Side-chain preferences of an antibody Fv directed at pea TIC22

The binder covers a surface of chloroplastic TIC22 from Pisum sativum where the face of a helix meets strand residues and an adjoining loop. Nonpolar side chains form a patch there, with polar and charged groups close by. The structures and outcomes described here are all computed, and no affinity measurement supports them.

Target sequence: ATLTPNHVAKSLAGTSVYTVSNSDNEFVLMSDAEGAKSIGLLCFRQEDAEAFLAQVRSRKKEFRGGAKVVPITLDQVYMLKVEGIAFRFLPDPVQIKNALELRAANRGSFDGVPVFQSDLLVVKKKNKRYCPVYFSKEDLEYELSKVSRSSKGVGVSQHIMVGSFEDVLKKMELSEKSSGWEDLVFIPPGKKHSQHMQEVIA

Starting Fv: VH: EVQLVQSGAEVKKPGESLKISCKGSGYSFTGYWLGWVRQMPGKGLDWIGIIYPGNSDTTYSPSFQGQVTMSVDKSITTAYLQWNSLKASDTAMYYCARLSEYNFYGMDVWGQGTLVTVSS VL: DIQMTQSPSSLSASVGDRVTITCRASQGIGMMLAWYQQKPEKAPKSLIYYASSLQSGVPSRFSGSGSGTDFTLTISSLQPEDFATYYCQQYGSQPYTFGQGTKLEIK

Structure prediction before any mutation:
């Protein structure tokens, strides 16, 4: 049996993204690049959602008094995706730069929302193993520096792997139990993994 | 297919008036901002301004304010750029371009350009 | 008005080279930055929108990065058809100004 949608959603708890709602508390949707379908824009930075709000207000007068930036958590977003709502993520540009730098050694490009992981970090809580996946390379580096101090910290970045959030989610959805994909937990930007695990696993 | 088709090249003398056109097709003309861009011979791109055909709201670059007038006729899905009195310094290629929905994808469709030559 | 400064103004390179062009905004524009390619006597063509997203049909050798004030366009392995002039444009605050352009020529 594959992982349930509720399991995937639970692994995403606590990470906020931002979008624009209208006066009726409905998400403002836009056409995708091909013009074929409507998508909701989800920004990892609030300031990018504010920029989107400014564009919405400049184009449609009915949004001026009622449109606003609203937070939504990734677990809520995931459940809406399961129900058929299409979304496009707008990642943090610092993390895009981090992803491109990691991929430059392999002559690769990067597409999607960057996530970062190290095989040196495993978190045990309530007799279960969790593999933290970070939206911030800097947060992962901080945690690695605490683990690698006895080895003098050399090669910390050599233990960092980068992937696409969208690809990781797809693999989780297609994976069987006991494949190891059920152990993933996503760490919000600016949180230590121990703090996050206390908040969501407790 | 989304297209912007511009009027043909113009040769004019200083002091003459001119109105060039940009016809949009294949999309909801009133639902997207339309921009005008000037390119002087051998030079870069200058943003002239944008107009929203749905309500004719306009914004001009300060350097073009009062120098040209943007307008639309939404019944024939056509935008215009107009001079009351041309100067030799108005000699340039003029492009129209559509701004994407909520301007998210930038200027995604460009017209082919209209060459305007002003010489005495 | 937000001034956009490209560097370099011109550049000679060979097929297969990695090319980097920068664009600097005088004020923060978030990620509201596009890159265009223009060949002689042709209209500009959209390459990159929102600083780092590839326009449909653009080869993956093109990439963009940056936010705020500093932006970069990279061509990872230059092809003959890439010899053109490249422009950045901010669209975060009207007027939506262009950079002065970077002419990429064959060496």
């Amino acid at each position: 049996a594959t992982l349930t949608p509720n399991h995937v959603a639970k692994s995403l708890a606590g990470t906020s993204v931002y979008t624009v709602s209208n006066s009726d508390n409905e998400f403002v949707l836009m056409s995708d690049a091909e013009g074929a379908k409507s998508i909701g824009l989800l920004c990892f930075r609030q300031e990018d959602a504010e920029a989107f709000l400014a564009q919405v207000r400049s184009r449609k007068k009915e949004f001026r008094g009622g449109a606003k930036v609203v937070p939504i958590t990734l677990d809520q977003v995931y459940m809406l995706k399961v129900e058929g709502i299409a979304f496009r993520f707008l990642p943090d540009p610092v993390q895009i730069k981090n992803a491109l730098e990691l991929r430059a050694a392999n002559r690769g490009s990067f597409d999607g929302v960057p996530v970062f992981q190290s095989d040196l970090l495993v978190v045990k809580k309530k007799n279960k193993r969790y593999c933290p996946v970070y939206f911030s390379k800097e947060d992962l580096e901080y945690e690695l520096s605490k683990v690698s101090r006895s080895s003098k910290g050399v090669g910390v970045s050599q233990h960092i792997m980068v992937g696409s959030f969208e690809d990781v989610l797809k693999k989780m959805e297609l994976s069987e139990k006991s494949s190891g994909w059920e152990d993933l937990v996503f760490i919000p930007p600016g949180k230590k993994h121990s703090q996050h695990m206390q908040e969501v696993i407790a | 297919e989304v297209q912007l088709v511009q009027s043909g090249a113009e040769v004019k003398k200083p002091g003459e008036s001119l109105k060039i056109s940009c016809k949009g097709s294949g999309y909801s003309f009133t639902g997207y901002w339309l921009g005008w861009v000037r390119q002087m011979p051998g030079k870069g791109l200058d943003w002239i301004g944008i107009i929203y055909p749905g309500n004719s709201d306009t914004t001009y670059s300060p350097s073009f304010q009062g120098q040209v007038t943007m307008s639309v006729d939404k019944s024939i899905t056509t935008a215009y750029l107009q001079w009351n009195s041309l100067k030799a310094s108005d000699t340039a290629m003029y492009y129209c371009a559509r701004l994407s929905e909520y301007n998210f994808y930038g200027m995604d469709v460009w017209g082919q350009g209209t060459l305007v030559t002003v010489s005495s | 008005d937000i001034q956009m400064t490209q560097s370099p103004s011109s550049l000679s390179a060979s097929v297969g080279d990695r090319v980097t062009i920068t664009c600097r905004a005088s004020q923060g524009i978030g990620m509201m930055l596009a890159w265009y390619q223009q060949k002689p006597e042709k209209a500009p063509k959209s390459l990159i929108y929102y600083a780092s997203s590839l326009q449909s049909g653009v080869p993956s050798r093109f990439s963009g990065s940056g936010s705020g004030t500093d932006f970069t366009l990279t061509i990872s392995s230059l092809q003959p058809e890439d010899f053109a002039t490249y422009y950045c444009q901010q669209y975060g605050s009207q007027p939506y100004t262009f950079g002065q352009g970077t002419k990429l020529e064959i060496k």

Numbering runs sequentially along each chain and follows no antibody scheme. Binder residues are marked heavy or light, and unmarked residues belong to the target.

In the starting design, heavy Tyr102 and heavy Phe104 of CDR-H3 lie against the patch formed by Val28, Met30, Leu41 and Phe52, while heavy Glu101 and heavy Tyr105 hydrogen-bond to the backbone of target Ser31. The light chain reaches Gln55, Arg88, Leu90 and Pro93. Each trial modifies the working design, meaning the best variant so far, and is compared with it.

1. Light Y50H + light G92N alters a CDR-L2 tyrosine that rests on Leu90 and a CDR-L3 glycine that grazes Gln55. The variant scores about level with the working design and is not kept. The histidine still meets Leu90, and the asparagine finds no lasting partner. Elsewhere, two hydrogen bonds to the target backbone appear and light Met32 leaves Gln55, so gains and losses may cancel.

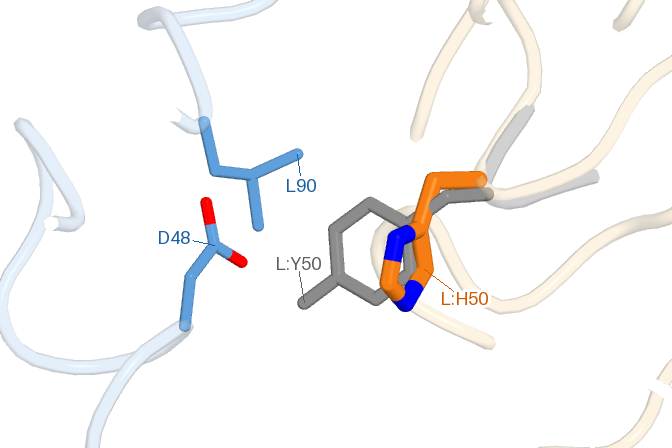
Light Y50H beside Asp48 and Leu90, with the old side chain in gray, the new one in orange and target residues in blue. Only one of the repeated predictions is pictured each time, with dashes for its possible hydrogen bonds; some don't hold up in repeat predictions, and the text doesn't count them.

2. Heavy N55D + light M31S replaces a CDR-H2 asparagine in marginal contact with Lys61 and a CDR-L1 methionine lying against Pro93. This pair scores above the working design, and both substitutions are carried forward. The aspartate has no steady contact, the serine only brushes Arg45, Asp48 and Pro93, and heavy Phe104 loses contact with Arg88. A small polar residue may suit the charged surroundings of light position 31, but the contacts neither explain the gain nor assign it to one substitution.

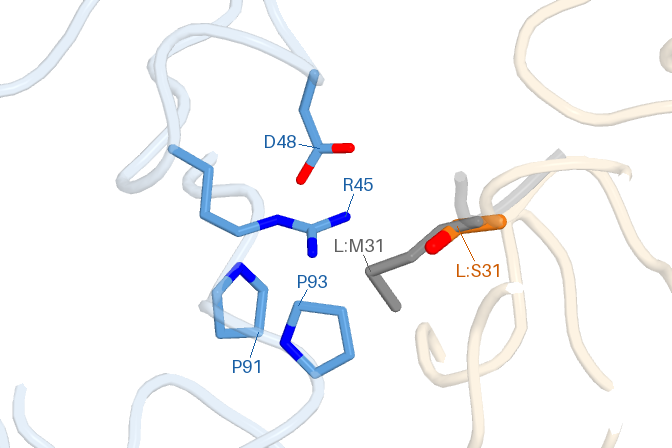
Light M31S with target Arg45, Asp48, Pro91 and Pro93.

3. Light S31M + light Y49E restores methionine where serine skims Arg45, Asp48 and Pro93, and replaces a framework tyrosine that lies against Arg88 and hydrogen-bonds to it. The result scores far below the working design, with no reliable placement on the target. Glutamate could in principle pair with Arg88 but lacks the ring's broad surface. Either that loss or the returning methionine may be responsible.

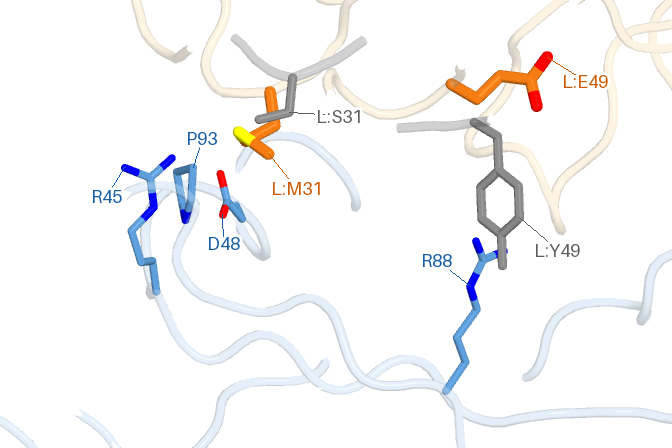
Light S31M + light Y49E with target Arg45, Asp48, Arg88 and Pro93.

4. Heavy E101Q + light S31M combines the same reversion with a change to the glutamate that touches Met30 and hydrogen-bonds to target Ser31. It scores far below the working design, and its position is too uncertain for contacts to be read. Glutamine keeps the shape but removes the charge and turns an acceptor into a donor, which could upset bonding to the target loop. Its effect is not isolated, however.

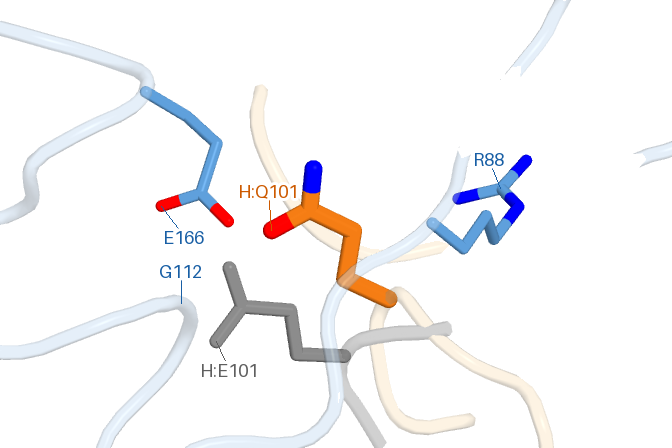
Heavy E101Q, with the earlier binder superposed on the new pose, near target Arg88, Gly112 and Glu166.

5. In heavy D55K + light S31M, lysine replaces an aspartate with no steady partner, and methionine replaces the serine near Pro93. The variant scores far below the working design and yields no dependable complex. A positive charge near Lys61 may be unfavorable. Yet every pair containing light S31M so far has fared alike, so the methionine could be a shared cause.

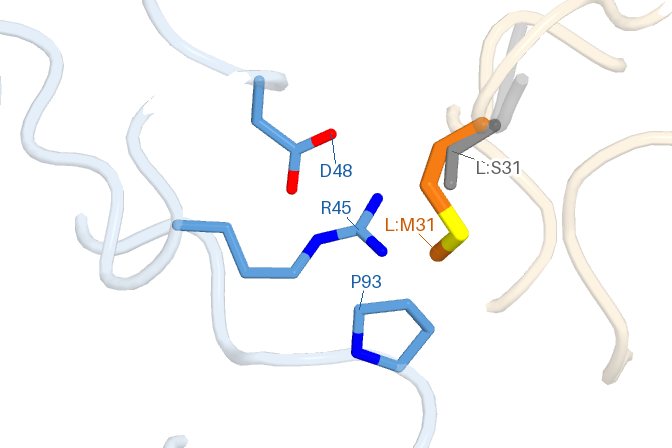
Light S31M with target Arg45, Asp48 and Pro93.

6. Heavy N103E puts a longer, acidic side chain in place of a CDR-H3 asparagine that only just reaches Gln55 and Arg59. This single substitution scores far below the working design. No trustworthy pose emerges, so contacts cannot explain the drop, but a negative charge near Arg59 is evidently not sufficient in itself.

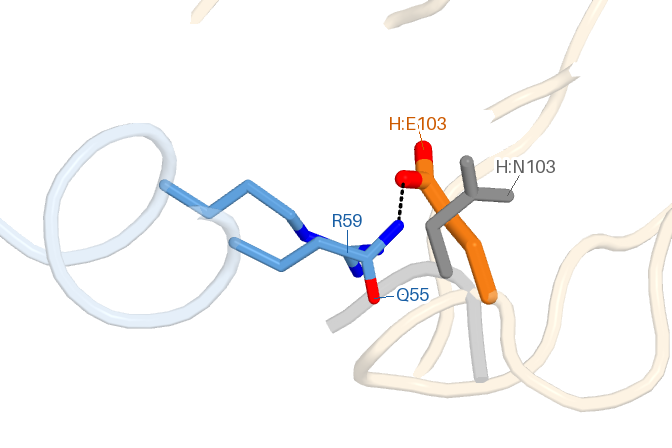
Heavy N103E with target Gln55 and Arg59.

7. Heavy F104L + light S31M exchanges the ring seated on Met30, Leu41 and Leu90 for leucine, and again replaces the serine near Pro93. The pair scores far below the working design and cannot be placed with confidence. Leucine remains nonpolar but may fill the patch less completely, although the accompanying methionine prevents a firm attribution.

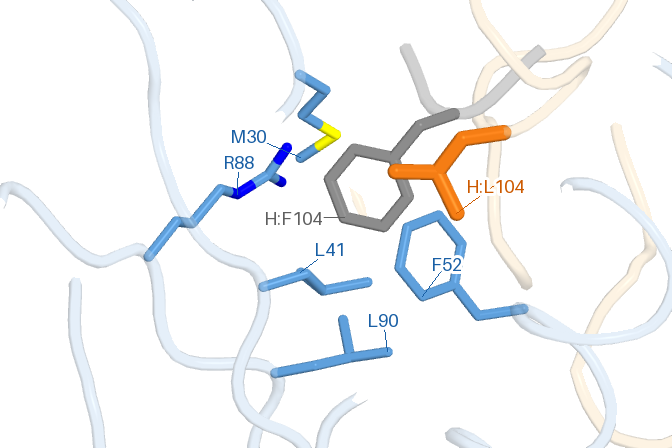
Heavy F104L among target Met30, Leu41, Phe52, Arg88 and Leu90.

8. Heavy N103D returns to the asparagine at the fringe of Gln55 and Arg59, adding a negative charge with little change in size. It scores above the working design and is retained. The aspartate settles against Arg59 in a salt bridge, while heavy Tyr102 loses contact with that arginine. Heavy Asp55 now pairs with Lys61, light Tyr96 hydrogen-bonds to Arg59, and the backbone of light Tyr91 bonds to Gln55. Since glutamate carries the same charge, the contrast with trial 6 suggests that the shorter side chain positions its carboxylate without disturbing the loop.

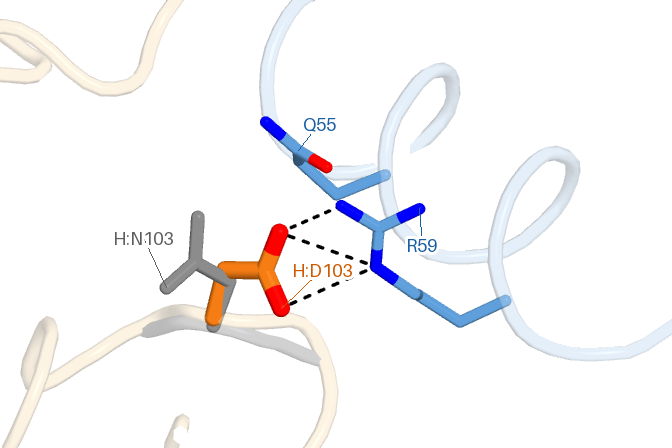
Heavy N103D with target Gln55 and Arg59.

9. Heavy E101Y introduces an aromatic ring where glutamate touches Met30 and bonds to the backbone of target Ser31. The variant scores far below the working design, and its placement is unreliable. Together with the less conclusive glutamine trial, this suggests that the target loop favors a carboxylate here. The ring's bulk may add to the cost.

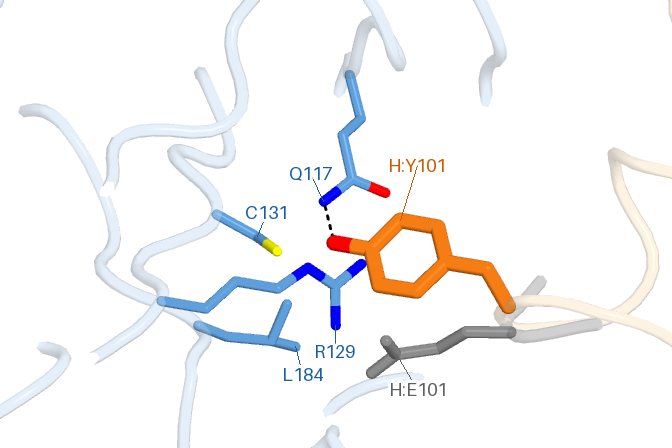
Heavy E101Y, with the earlier binder superposed on the new pose, near target Gln117, Arg129, Cys131 and Leu184.

10. Light M32D replaces the CDR-L1 methionine lying against Gln55 with a short acidic residue. It scores far below the working design, leaving no credible pose to inspect. Aspartate offers little nonpolar surface, and burying its charge against the helix without a partner is probably costly.

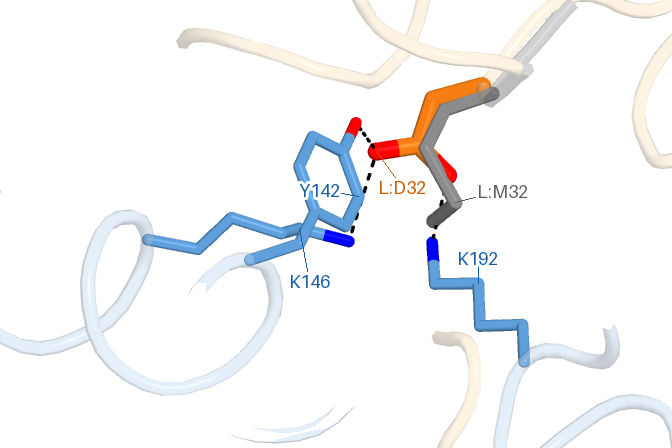
Light M32D, with the earlier binder superposed on the new pose, near target Tyr142, Lys146 and Lys192.

11. Light M32W exchanges that same methionine on Gln55 for a large aromatic residue. The variant scores above the working design and takes its place. Tryptophan spans Ala51, Phe52 and Gln55, and this wider coverage of the helix is the likely benefit. Light Tyr50 shifts its hydrogen bond from the backbone of Asp48 to the side chain, while light Ser60 and light Ser63 in the framework gain contacts with Ser109.

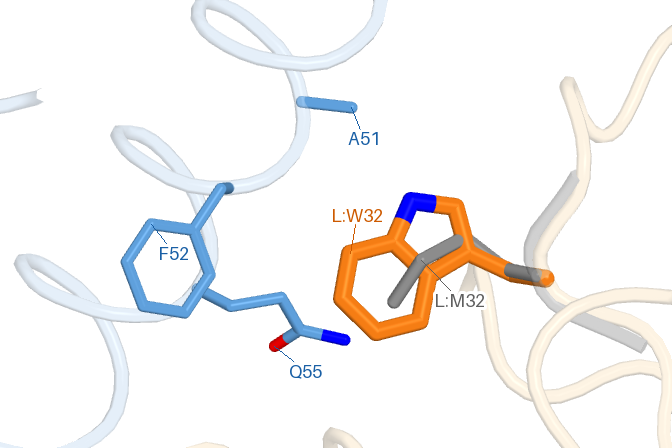
Light M32W with target Ala51, Phe52 and Gln55.

12. Heavy W33E places an acid where a CDR-H1 tryptophan leans on Arg59. The result scores far below the working design, even though the glutamate forms a salt bridge with Arg59. Heavy Asp55 loses its bridge to Lys61, light Trp32 leaves Phe52, and light Tyr49 loses its hydrogen bond to Arg88. New contacts from heavy Tyr52 to Lys60 and heavy Tyr105 to Arg88 apparently do not compensate. With heavy Asp103 already supplying a countercharge, Arg59 may be better served by a ring than by a second acid.

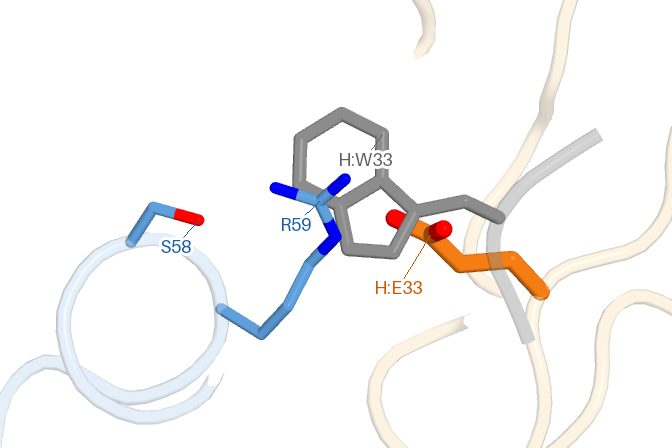
Heavy W33E with target Ser58 and Arg59.

13. Light W32Y puts a smaller ring in place of the tryptophan covering Ala51, Phe52 and Gln55. It scores below the working design. Tyrosine keeps Ala51 and Gln55 but trades packing against Phe52 for a hydrogen bond to its backbone. Among other shifts, Lys61 changes partner from heavy Asp55 to heavy Asp57, and light Ser60 loses a backbone bond to Ser109. Across the residues tried here, broad nonpolar coverage seems to matter more than an added polar group.

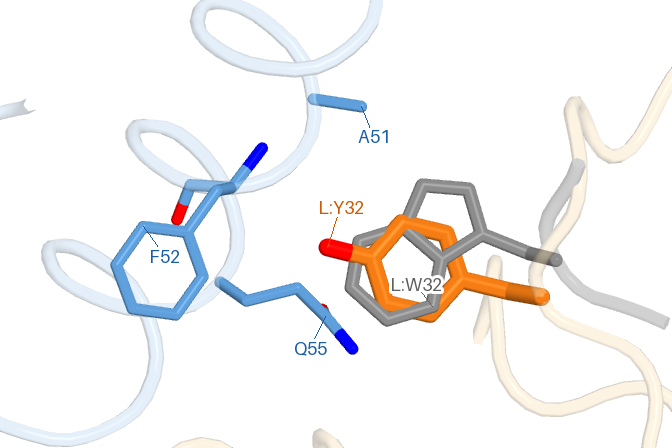
Light W32Y with target Ala51, Phe52 and Gln55.

14. Light W32Y + light Y91L repeats that exchange against the helix and also replaces a CDR-L3 tyrosine whose backbone bonds to Gln55. The pair scores far below the working design, with no well-defined complex. The drop exceeds that of light W32Y alone, which implicates the leucine, at least in this combination. Leucine could make the same backbone bond, so the ring of light Tyr91 may serve to support neighboring loops.

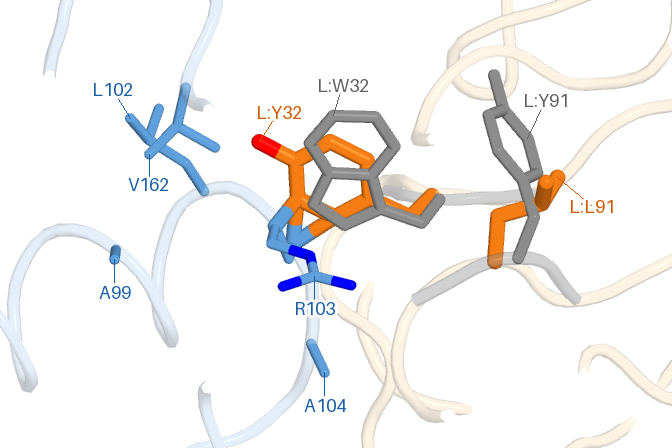
Light W32Y + light Y91L, with the earlier binder superposed on the new pose, near target Ala99, Leu102, Arg103, Ala104 and Val162.

The best design overall comes from trial 11 and carries heavy N55D + heavy N103D + light M31S + light M32W. It scores far above the starting design, and its interface is predicted with confidence.

Final Fv: VH: EVQLVQSGAEVKKPGESLKISCKGSGYSFTGYWLGWVRQMPGKGLDWIGIIYPGDSDTTYSPSFQGQVTMSVDKSITTAYLQWNSLKASDTAMYYCARLSEYDFYGMDVWGQGTLVTVSS VL: DIQMTQSPSSLSASVGDRVTITCRASQGIGSWLAWYQQKPEKAPKSLIYYASSLQSGVPSRFSGSGSGTDFTLTISSLQPEDFATYYCQQYGSQPYTFGQGTKLEIK

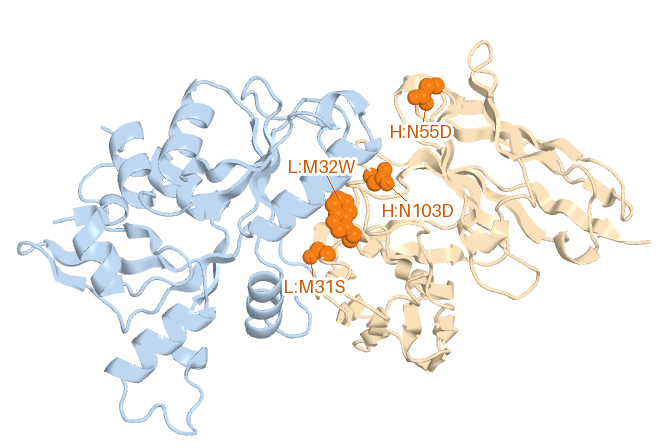
The whole final complex, with the target in pale blue, the binder in pale orange and side chains that differ from the start as orange spheres.

The predictions favor aromatic packing combined with closely fitted acids. In CDR-H3, heavy Tyr102 and heavy Phe104 cover the patch around Met30, heavy Glu101 and heavy Tyr105 bond to the target loop, and the short heavy Asp103 pairs with Arg59, although the two tyrosines are never varied. Heavy Trp33 flanks Arg59, and heavy Asp55 meets Lys61. On the light chain, the preferred arrangement has tryptophan at position 32 against the helix, a small serine at 31, and tyrosines at 49 and 91 beside Arg88 and Gln55, respectively.

The predictions disfavor glutamate at heavy 33 or 103, tyrosine at heavy 101, and aspartate or, less severely, tyrosine at light 32. Light Met31, Glu49 and Leu91 and heavy Lys55, Gln101 and Leu104 are also suspect, on the evidence of paired substitutions only. On this surface, an added charge appears to help predicted binding when its side chain has a suitable length and no packing is given up for it.